The target is a bacterial CdiA-CT RNase A domain-containing protein.

Target sequence: MPITVAGDDLNVKSVDWDHLLTQHGLEGCNAAMTSGWQRKSKWYDAKGEEGIKEEVNRAFDMFRQHAKQQGTVTLQQDGDGRSVVDVDVQEAVGTGLSGSQTTHVRLVLEVKHSGDTHIVTAFPL

Starting antibody Fv, with heavy (HC) and light (LC) chains each numbered sequentially: VH: EVQLVESGGGLVQPGGSLRLSCAASGFTIDNNYIHWVRQAPGKGLEWVARIYPGYGSTRYADSVKGRFTISADTSKNTAYLQMNSLRAEDTAVYYCSRTDPFKPLRLDVWGQGTLVTVSS VL: DIQMTQSPSSLSASVGDRVTITCRASQDISNKLAWYQQKPGKAPKLLIYSADNLQSGVPSRFSGSRSGTDFTLTISSLQPEDFATYYCQQSFSLPFTFGQGTKVEIK

Predicted complex (target, then binder):
Amino acid sequence: MPITVAGDDLNVKSVDWDHLLTQHGLEGCNAAMTSGWQRKSKWYDAKGEEGIKEEVNRAFDMFRQHAKQQGTVTLQQDGDGRSVVDVDVQEAVGTGLSGSQTTHVRLVLEVKHSGDTHIVTAFPL
Amino acid sequence: EVQLVESGGGLVQPGGSLRLSCAASGFTIDNNYIHWVRQAPGKGLEWVARIYPGYGSTRYADSVKGRFTISADTSKNTAYLQMNSLRAEDTAVYYCSRTDPFKPLRLDVWGQGTLVTVSS
Amino acid sequence: DIQMTQSPSSLSASVGDRVTITCRASQDISNKLAWYQQKPGKAPKLLIYSADNLQSGVPSRFSGSRSGTDFTLTISSLQPEDFATYYCQQSFSLPFTFGQGTKVEIK
Repeated sequence: MPITVAGDDLNVKSVDWDHLLTQHGLEGCNAAMTSGWQRKSKWYDAKGEEGIKEEVNRAFDMFRQHAKQQGTVTLQQDGDGRSVVDVDVQEAVGTGLSGSQTTHVRLVLEVKHSGDTHIVTAFPL
Repeated sequence: EVQLVESGGGLVQPGGSLRLSCAASGFTIDNNYIHWVRQAPGKGLEWVARIYPGYGSTRYADSVKGRFTISADTSKNTAYLQMNSLRAEDTAVYYCSRTDPFKPLRLDVWGQGTLVTVSS
Repeated sequence: DIQMTQSPSSLSASVGDRVTITCRASQDISNKLAWYQQKPGKAPKLLIYSADNLQSGVPSRFSGSRSGTDFTLTISSLQPEDFATYYCQQSFSLPFTFGQGTKVEIK
């Protein structure tokens, strides 16, 4: 279940931008889950697609720099091989699952032993 | 021992320029935000700018946008504040400090400050 | 910008007094509030982070609390070294903003 990688080896190989923007953008939340969509976290609309991409890339780089400082990082993996990393980017980025504004970003990652990483999704927590 | 040391303050005429340095020791700046906070004589504290050197992300207070540039050189473990088009109201002691994104948010380390005086 | 309204601006107190300083945020800032102490000619020193967490090395007579957008720094028994200016600071949204300060003076 856990995976350990060298922080120097962490790199983004791919990002599921379509999933990320659909699930946590305003349009996707409204379409997917009318009765429960208020529980999904949402990036601020003013960010736009490019702003959201910058926030996600920045949050991952914060995680990578942290892991480099530690030497290695050990991540717990769920049944689908996904790991969760939470980063405080120290400025408000959107509304979290509670509906309140947040400065925290959750990254959902698939990390290989090589350090190659796929970002499955990312959202304000 | 974790330290930040500011340097580069001095007397400068309005419209002039000055570059401040914030040298870090005991930690690497790559995985920290480095902030500049200033204090005019007899006044309170004002946040000025920050950089995350690992990504190069910068943010500025409105009062300094377009005039000040924050930068970092990770090979020297040092952040900088380039101040251009200086005005009398920029007169202050300039402190640098840090926050770690992977610890509870706090400005836990401060330098001693460097005085910038903008006067004719 | 988030305004931090700090009160009082100054107070006079004696050694041993209980001192209370308050800050009100102009909007919700979660627990993203810190308290600093500053003595003349010195850098600010962190006392409290995340509204109520005591920074390492800070005496236990200092404490913080939160009720909504109202935050309080309490010094349970004032000591001679506590005469200083105190600032609150929000870190929820940029720009980070400070209260105007509370000067604690000898009565």

All structures and changes in binding described here are computed, not measured.

HC G54R is predicted to be very harmful. Gly54, in CDR-H2, only grazes Asp61 and Gln65 on the target's helix, and the mutant gives no reliable pose. Arginine may be too bulky here, or the loop may need glycine's backbone freedom.

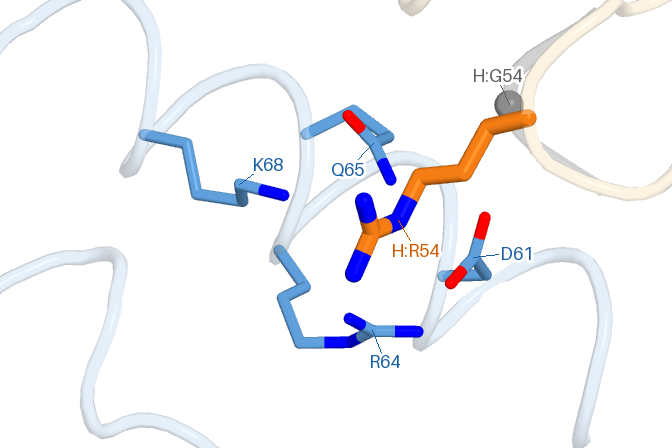
HC G54R laid onto the earlier pose near target Asp61, Arg64, Gln65 and Lys68, with the old residue in gray, the new in orange and the target in blue. These views use one predicted model apiece and draw its polar contacts as dashes; the text follows the consensus of the predictions, so the two can differ.

With LC F96W, predicted affinity is lower. Both rings make only marginal contact with target Gln90, so the extra bulk in CDR-L3 adds little. Meanwhile LC Lys32 loses its hydrogen bond to target His104, suggesting that tryptophan disturbs its surroundings.

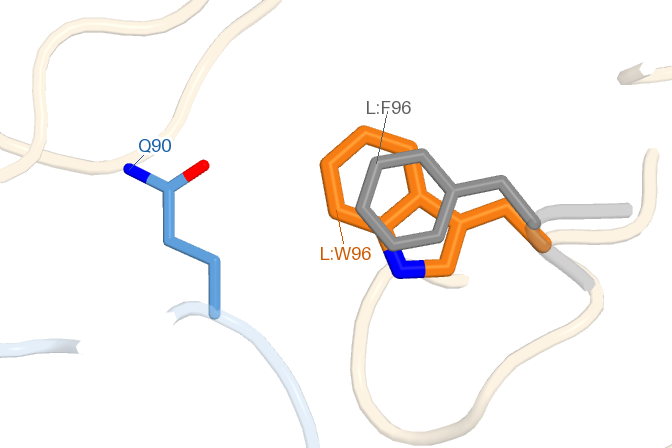
LC F96W beside target Gln90.

HC Y52R+P101D is expected to be a much weaker binder. HC Tyr52 lies against target Met62 and Gln65, and HC Pro101 in CDR-H3 also rests on Met62. The mutant cannot be placed with confidence. Putting charges around a hydrophobic methionine is a plausible cause, though neither replacement can be singled out.

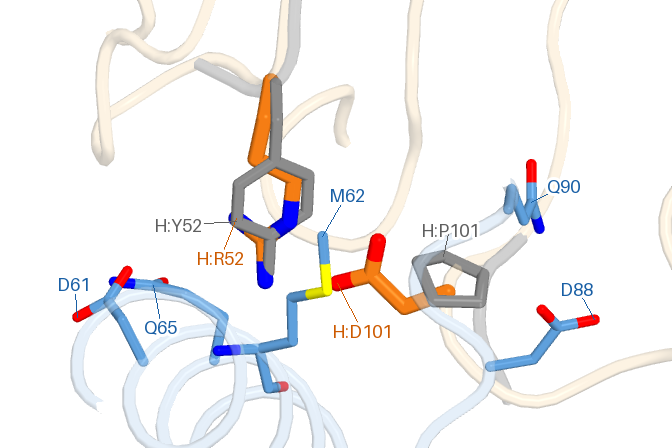
HC Y52R+P101D laid onto the earlier pose near target Asp61, Met62, Gln65, Asp88 and Gln90.

HC Y33F+LC F92L is predicted to be helpful and becomes the current lead. In CDR-H1, Phe33 keeps the tyrosine's packing against target Met62, Val89 and Gln90 but gives up its hydrogen bond to the Val89 backbone. In CDR-L3, Phe92 packs against target Ala92, Gln101 and Thr103; leucine keeps the Gln101 contact and forms a backbone-to-backbone hydrogen bond with Ala92. HC Ser57 also loses its bond to target Arg58. The smaller leucine may let the backbones approach, but the gain belongs to the pair.

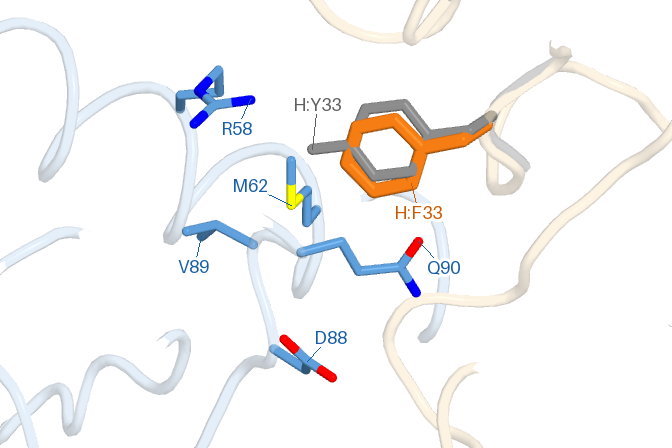
HC Y33F with target Arg58, Met62, Asp88, Val89 and Gln90.

LC L94V lowers predicted affinity relative to the current lead. Leu94 packs against Glu91 in a target loop, which the shorter valine hardly reaches. LC Leu92 picks up packing on target Ala92, but HC Arg50 loses a hydrogen bond to the target's Val89 backbone and HC Tyr52 leaves target Gln65. Side-chain length seems to matter here.

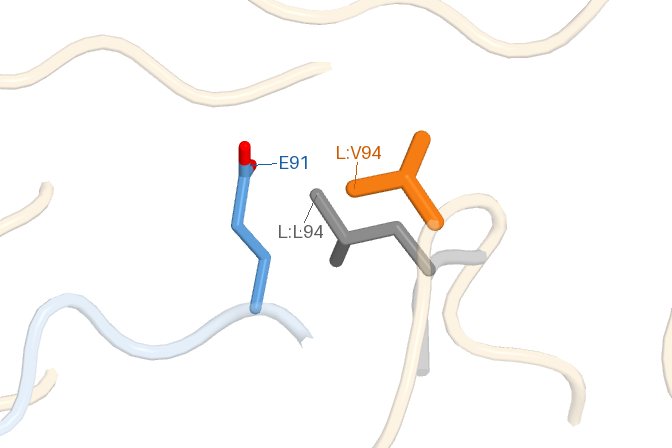
LC L94V beside target Glu91.

HC P101A+F102V is predicted to be harmful. Proline and alanine both touch the target only lightly in these models. Phe102, however, spans Met62, Phe63 and His66 on the target's helix and Val87 on a strand, and valine retains only His66. HC Tyr52 gains contacts with target Arg58 and Asp61, while HC Phe33 and Arg50 lose some with the loop at target Val89 and Gln90. Underfilling the phenylalanine's site is a likely cost, although the proline replacement may contribute.

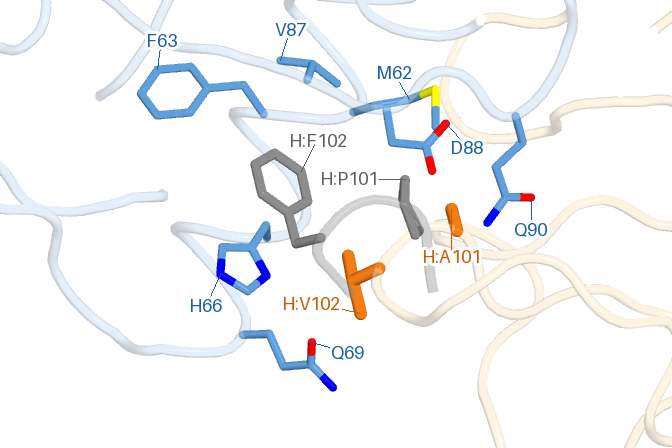
HC P101A+F102V with target Met62, Phe63, His66, Gln69, Val87, Asp88 and Gln90.

For HC F102H, predicted affinity is far lower, and no dependable pose emerges. Histidine keeps a flat ring but is smaller and more polar, which probably suits the largely hydrophobic patch at target Met62, Phe63 and Val87 poorly.

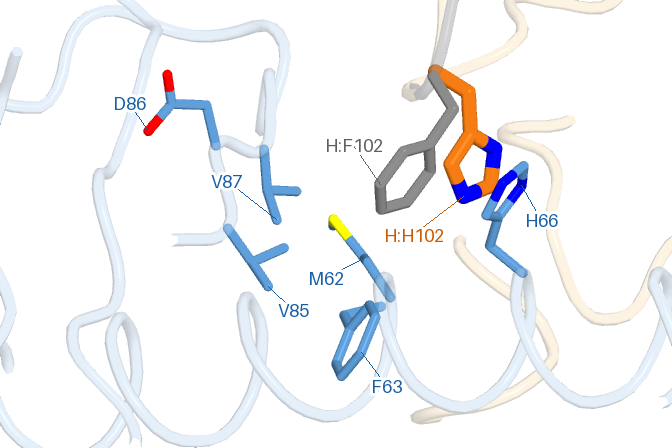
HC F102H laid onto the earlier pose near target Met62, Phe63, His66, Val85, Asp86 and Val87.

HC Y55W+D100W is expected to bind much more weakly. HC Tyr55 hydrogen bonds to target Glu54 and packs along it, Asn57, Arg58 and Asp61, while HC Asp100 bonds to target Gln90 through its backbone. The mutant has no trustworthy pose. Either tryptophan could crowd the interface or reshape its loop, and their effects cannot be separated.

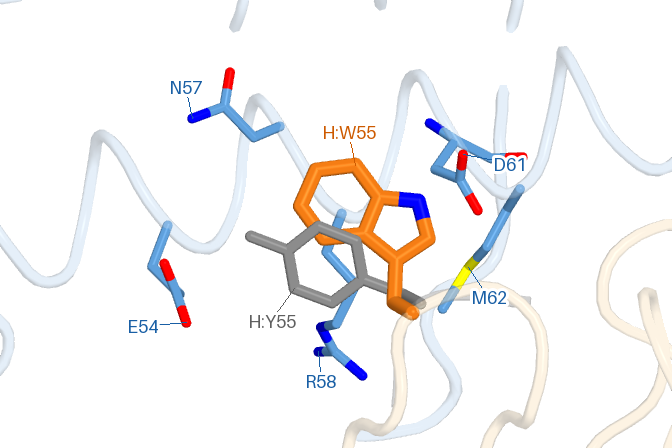
HC Y55W laid onto the earlier pose near target Glu54, Asn57, Arg58, Asp61 and Met62.

HC Y52L is predicted to be severely harmful. Tyr52 covers target Met62 and Gln65, and with leucine the model finds no convincing placement. Hydrophobicity alone appears insufficient; the tyrosine's flat face, reach or hydroxyl may be needed.

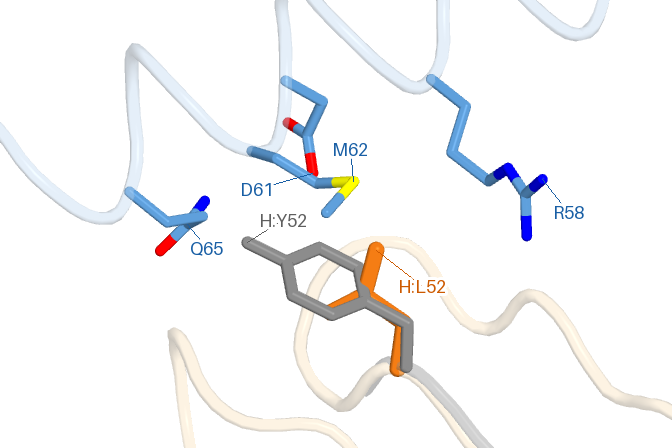
HC Y52L with target Arg58, Asp61, Met62 and Gln65.

With HC T99Y, predicted affinity is higher, and this mutant becomes the current lead. Thr99 in CDR-H3 hydrogen bonds to target Gln90. Tyrosine instead packs against Gln90 and Asp88 and hydrogen bonds to Asp88, its ring presumably supplying both surface and reach. The pose shifts: HC His35 now bonds to target Gln90, HC Tyr55 bonds to target Asp61, and HC Phe102 extends to target Val85. HC Arg50 escapes the like charge of target Arg58 but loses its bond to the Val89 backbone, and HC Tyr52 leaves target Gln65. The benefit may come from this resettling as much as from the tyrosine's own contacts.

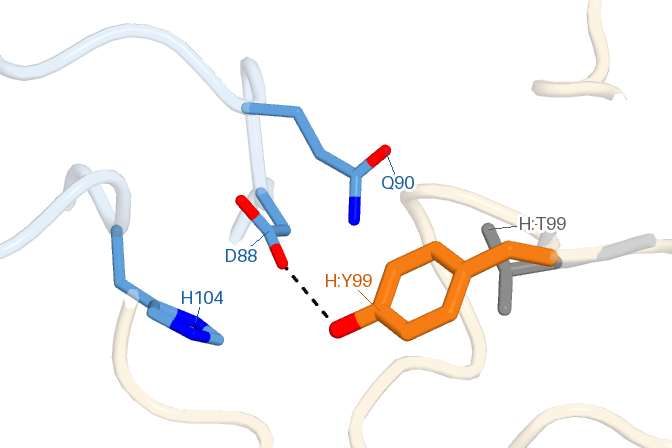
HC T99Y with target Asp88, Gln90 and His104, the old binder laid onto the new pose.

HC Y52V causes a large drop in predicted affinity. Tyr52 now packs only against target Met62, yet valine leaves the complex without a credible pose. Together with the leucine result, this suggests that a smaller aliphatic group cannot stand in for tyrosine, which may also support CDR-H2 itself.

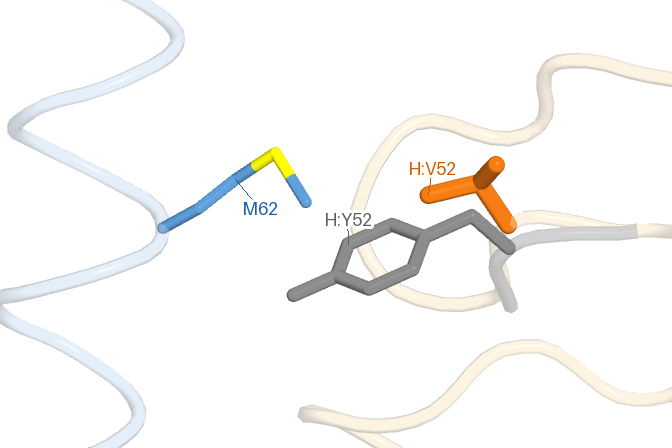
HC Y52V beside target Met62.

HC F102Y is expected to be a far weaker binder. Phe102 sits among target Met62, Phe63, His66, Val85 and Val87, and adding just a hydroxyl leaves the pose unresolved. The site may lack room or a hydrogen-bond partner for it. Given the valine and histidine mutants, both size and nonpolar character seem important.

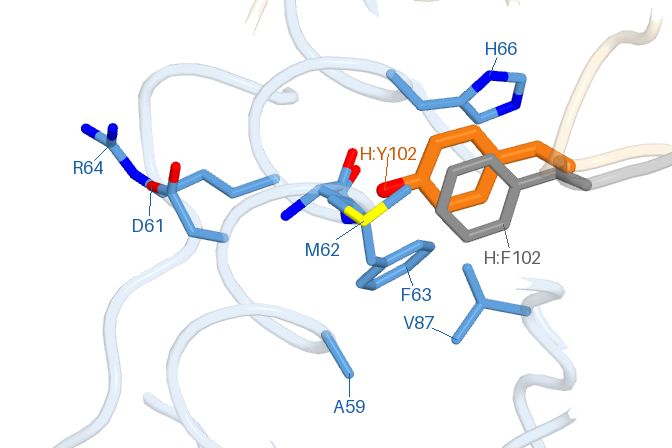
HC F102Y laid onto the earlier pose near target Ala59, Asp61, Met62, Phe63, Arg64, His66 and Val87.

HC P101L is predicted to be harmful. In the current lead, Pro101 packs against target Met62 and makes a backbone-to-backbone hydrogen bond with target Asp88. Leucine keeps the packing but loses the bond. HC Phe33 also loses target Met62, and HC Phe102 loses both Met62 and Val87. Proline probably holds CDR-H3 in a shape that seats its neighbors, consistent with the earlier pairs that removed it.

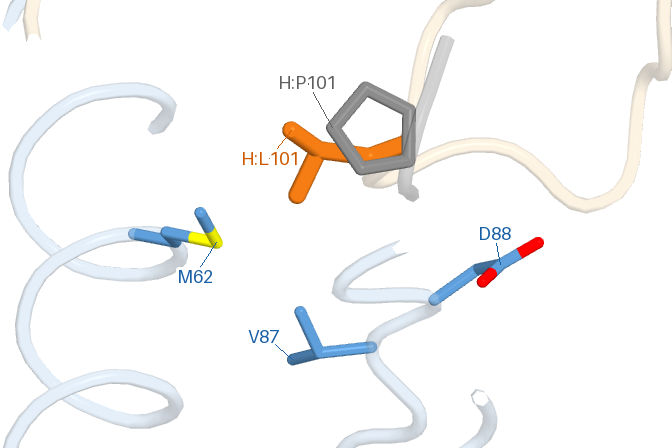
HC P101L with target Met62, Val87 and Asp88.

HC N31L raises predicted affinity and is carried forward. Asn31 in CDR-H1 packs against target Gln65 alone in the current lead, whereas leucine also reaches Gln69, one helical turn along. HC Tyr55 gains a hydrogen bond to the backbone of target Met62. Glutamine has a polar tip but a nonpolar stem, which may explain why leucine fits.

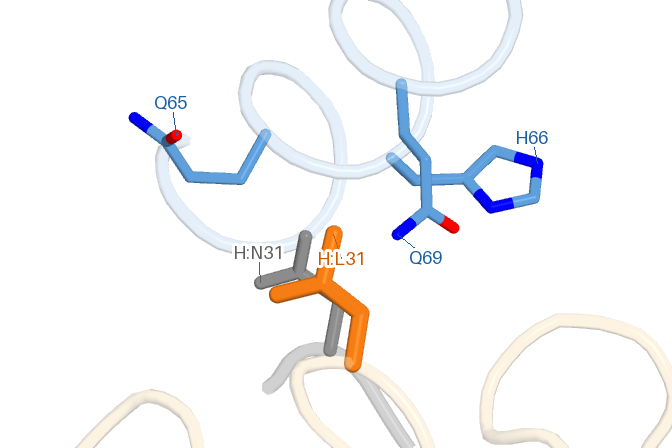
HC N31L with target Gln65, His66 and Gln69.

The best design overall carries HC N31L+Y33F+T99Y and LC F92L. It has a confidently modelled interface and is expected to be a much stronger binder than the starting antibody.

Final sequence: VH: EVQLVESGGGLVQPGGSLRLSCAASGFTIDLNFIHWVRQAPGKGLEWVARIYPGYGSTRYADSVKGRFTISADTSKNTAYLQMNSLRAEDTAVYYCSRYDPFKPLRLDVWGQGTLVTVSS VL: DIQMTQSPSSLSASVGDRVTITCRASQDISNKLAWYQQKPGKAPKLLIYSADNLQSGVPSRFSGSRSGTDFTLTISSLQPEDFATYYCQQSLSLPFTFGQGTKVEIK

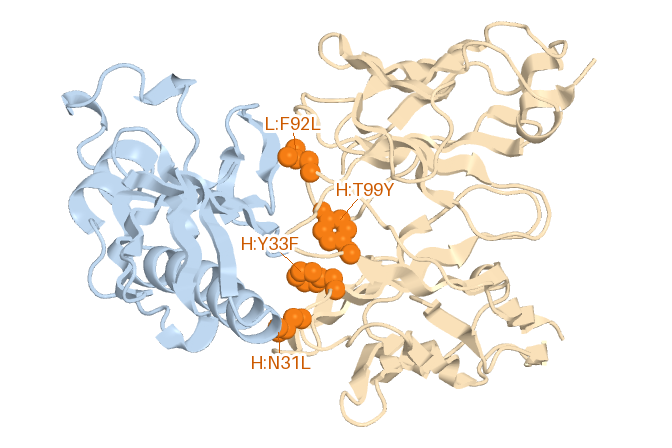
The final complex, with the target in pale blue, the binder in pale orange and the side chains that differ from the start as orange spheres.

The predictions favor a binder that covers the hydrophobic patch between the target's helix and strand, around Met62, Phe63, Val85 and Val87. That means phenylalanine at HC 102, proline at HC 101 and tyrosine at HC 52, with HC Phe33 also resting on Met62. Farther along the helix, target Gln65 and Gln69 suit a leucine at HC 31.

The polar surroundings favor side chains that both pack and hydrogen bond: HC Tyr99 at target Asp88 and Gln90, and HC Tyr55 at target Asp61. HC Arg50 and Arg59 form salt bridges with target Glu91 in the model, though neither is varied. The light chain favors leucine's reach at 94 and, at least alongside HC Phe33, leucine at 92, whose backbone ends up bonded to target Thr103.

The predictions argue against smaller or more polar side chains at HC 102, replacing HC Tyr52 or Pro101, and adding bulk at the lightly contacting HC Gly54 and LC Phe96. The paired tryptophans at HC 55 and 100 are also disfavored.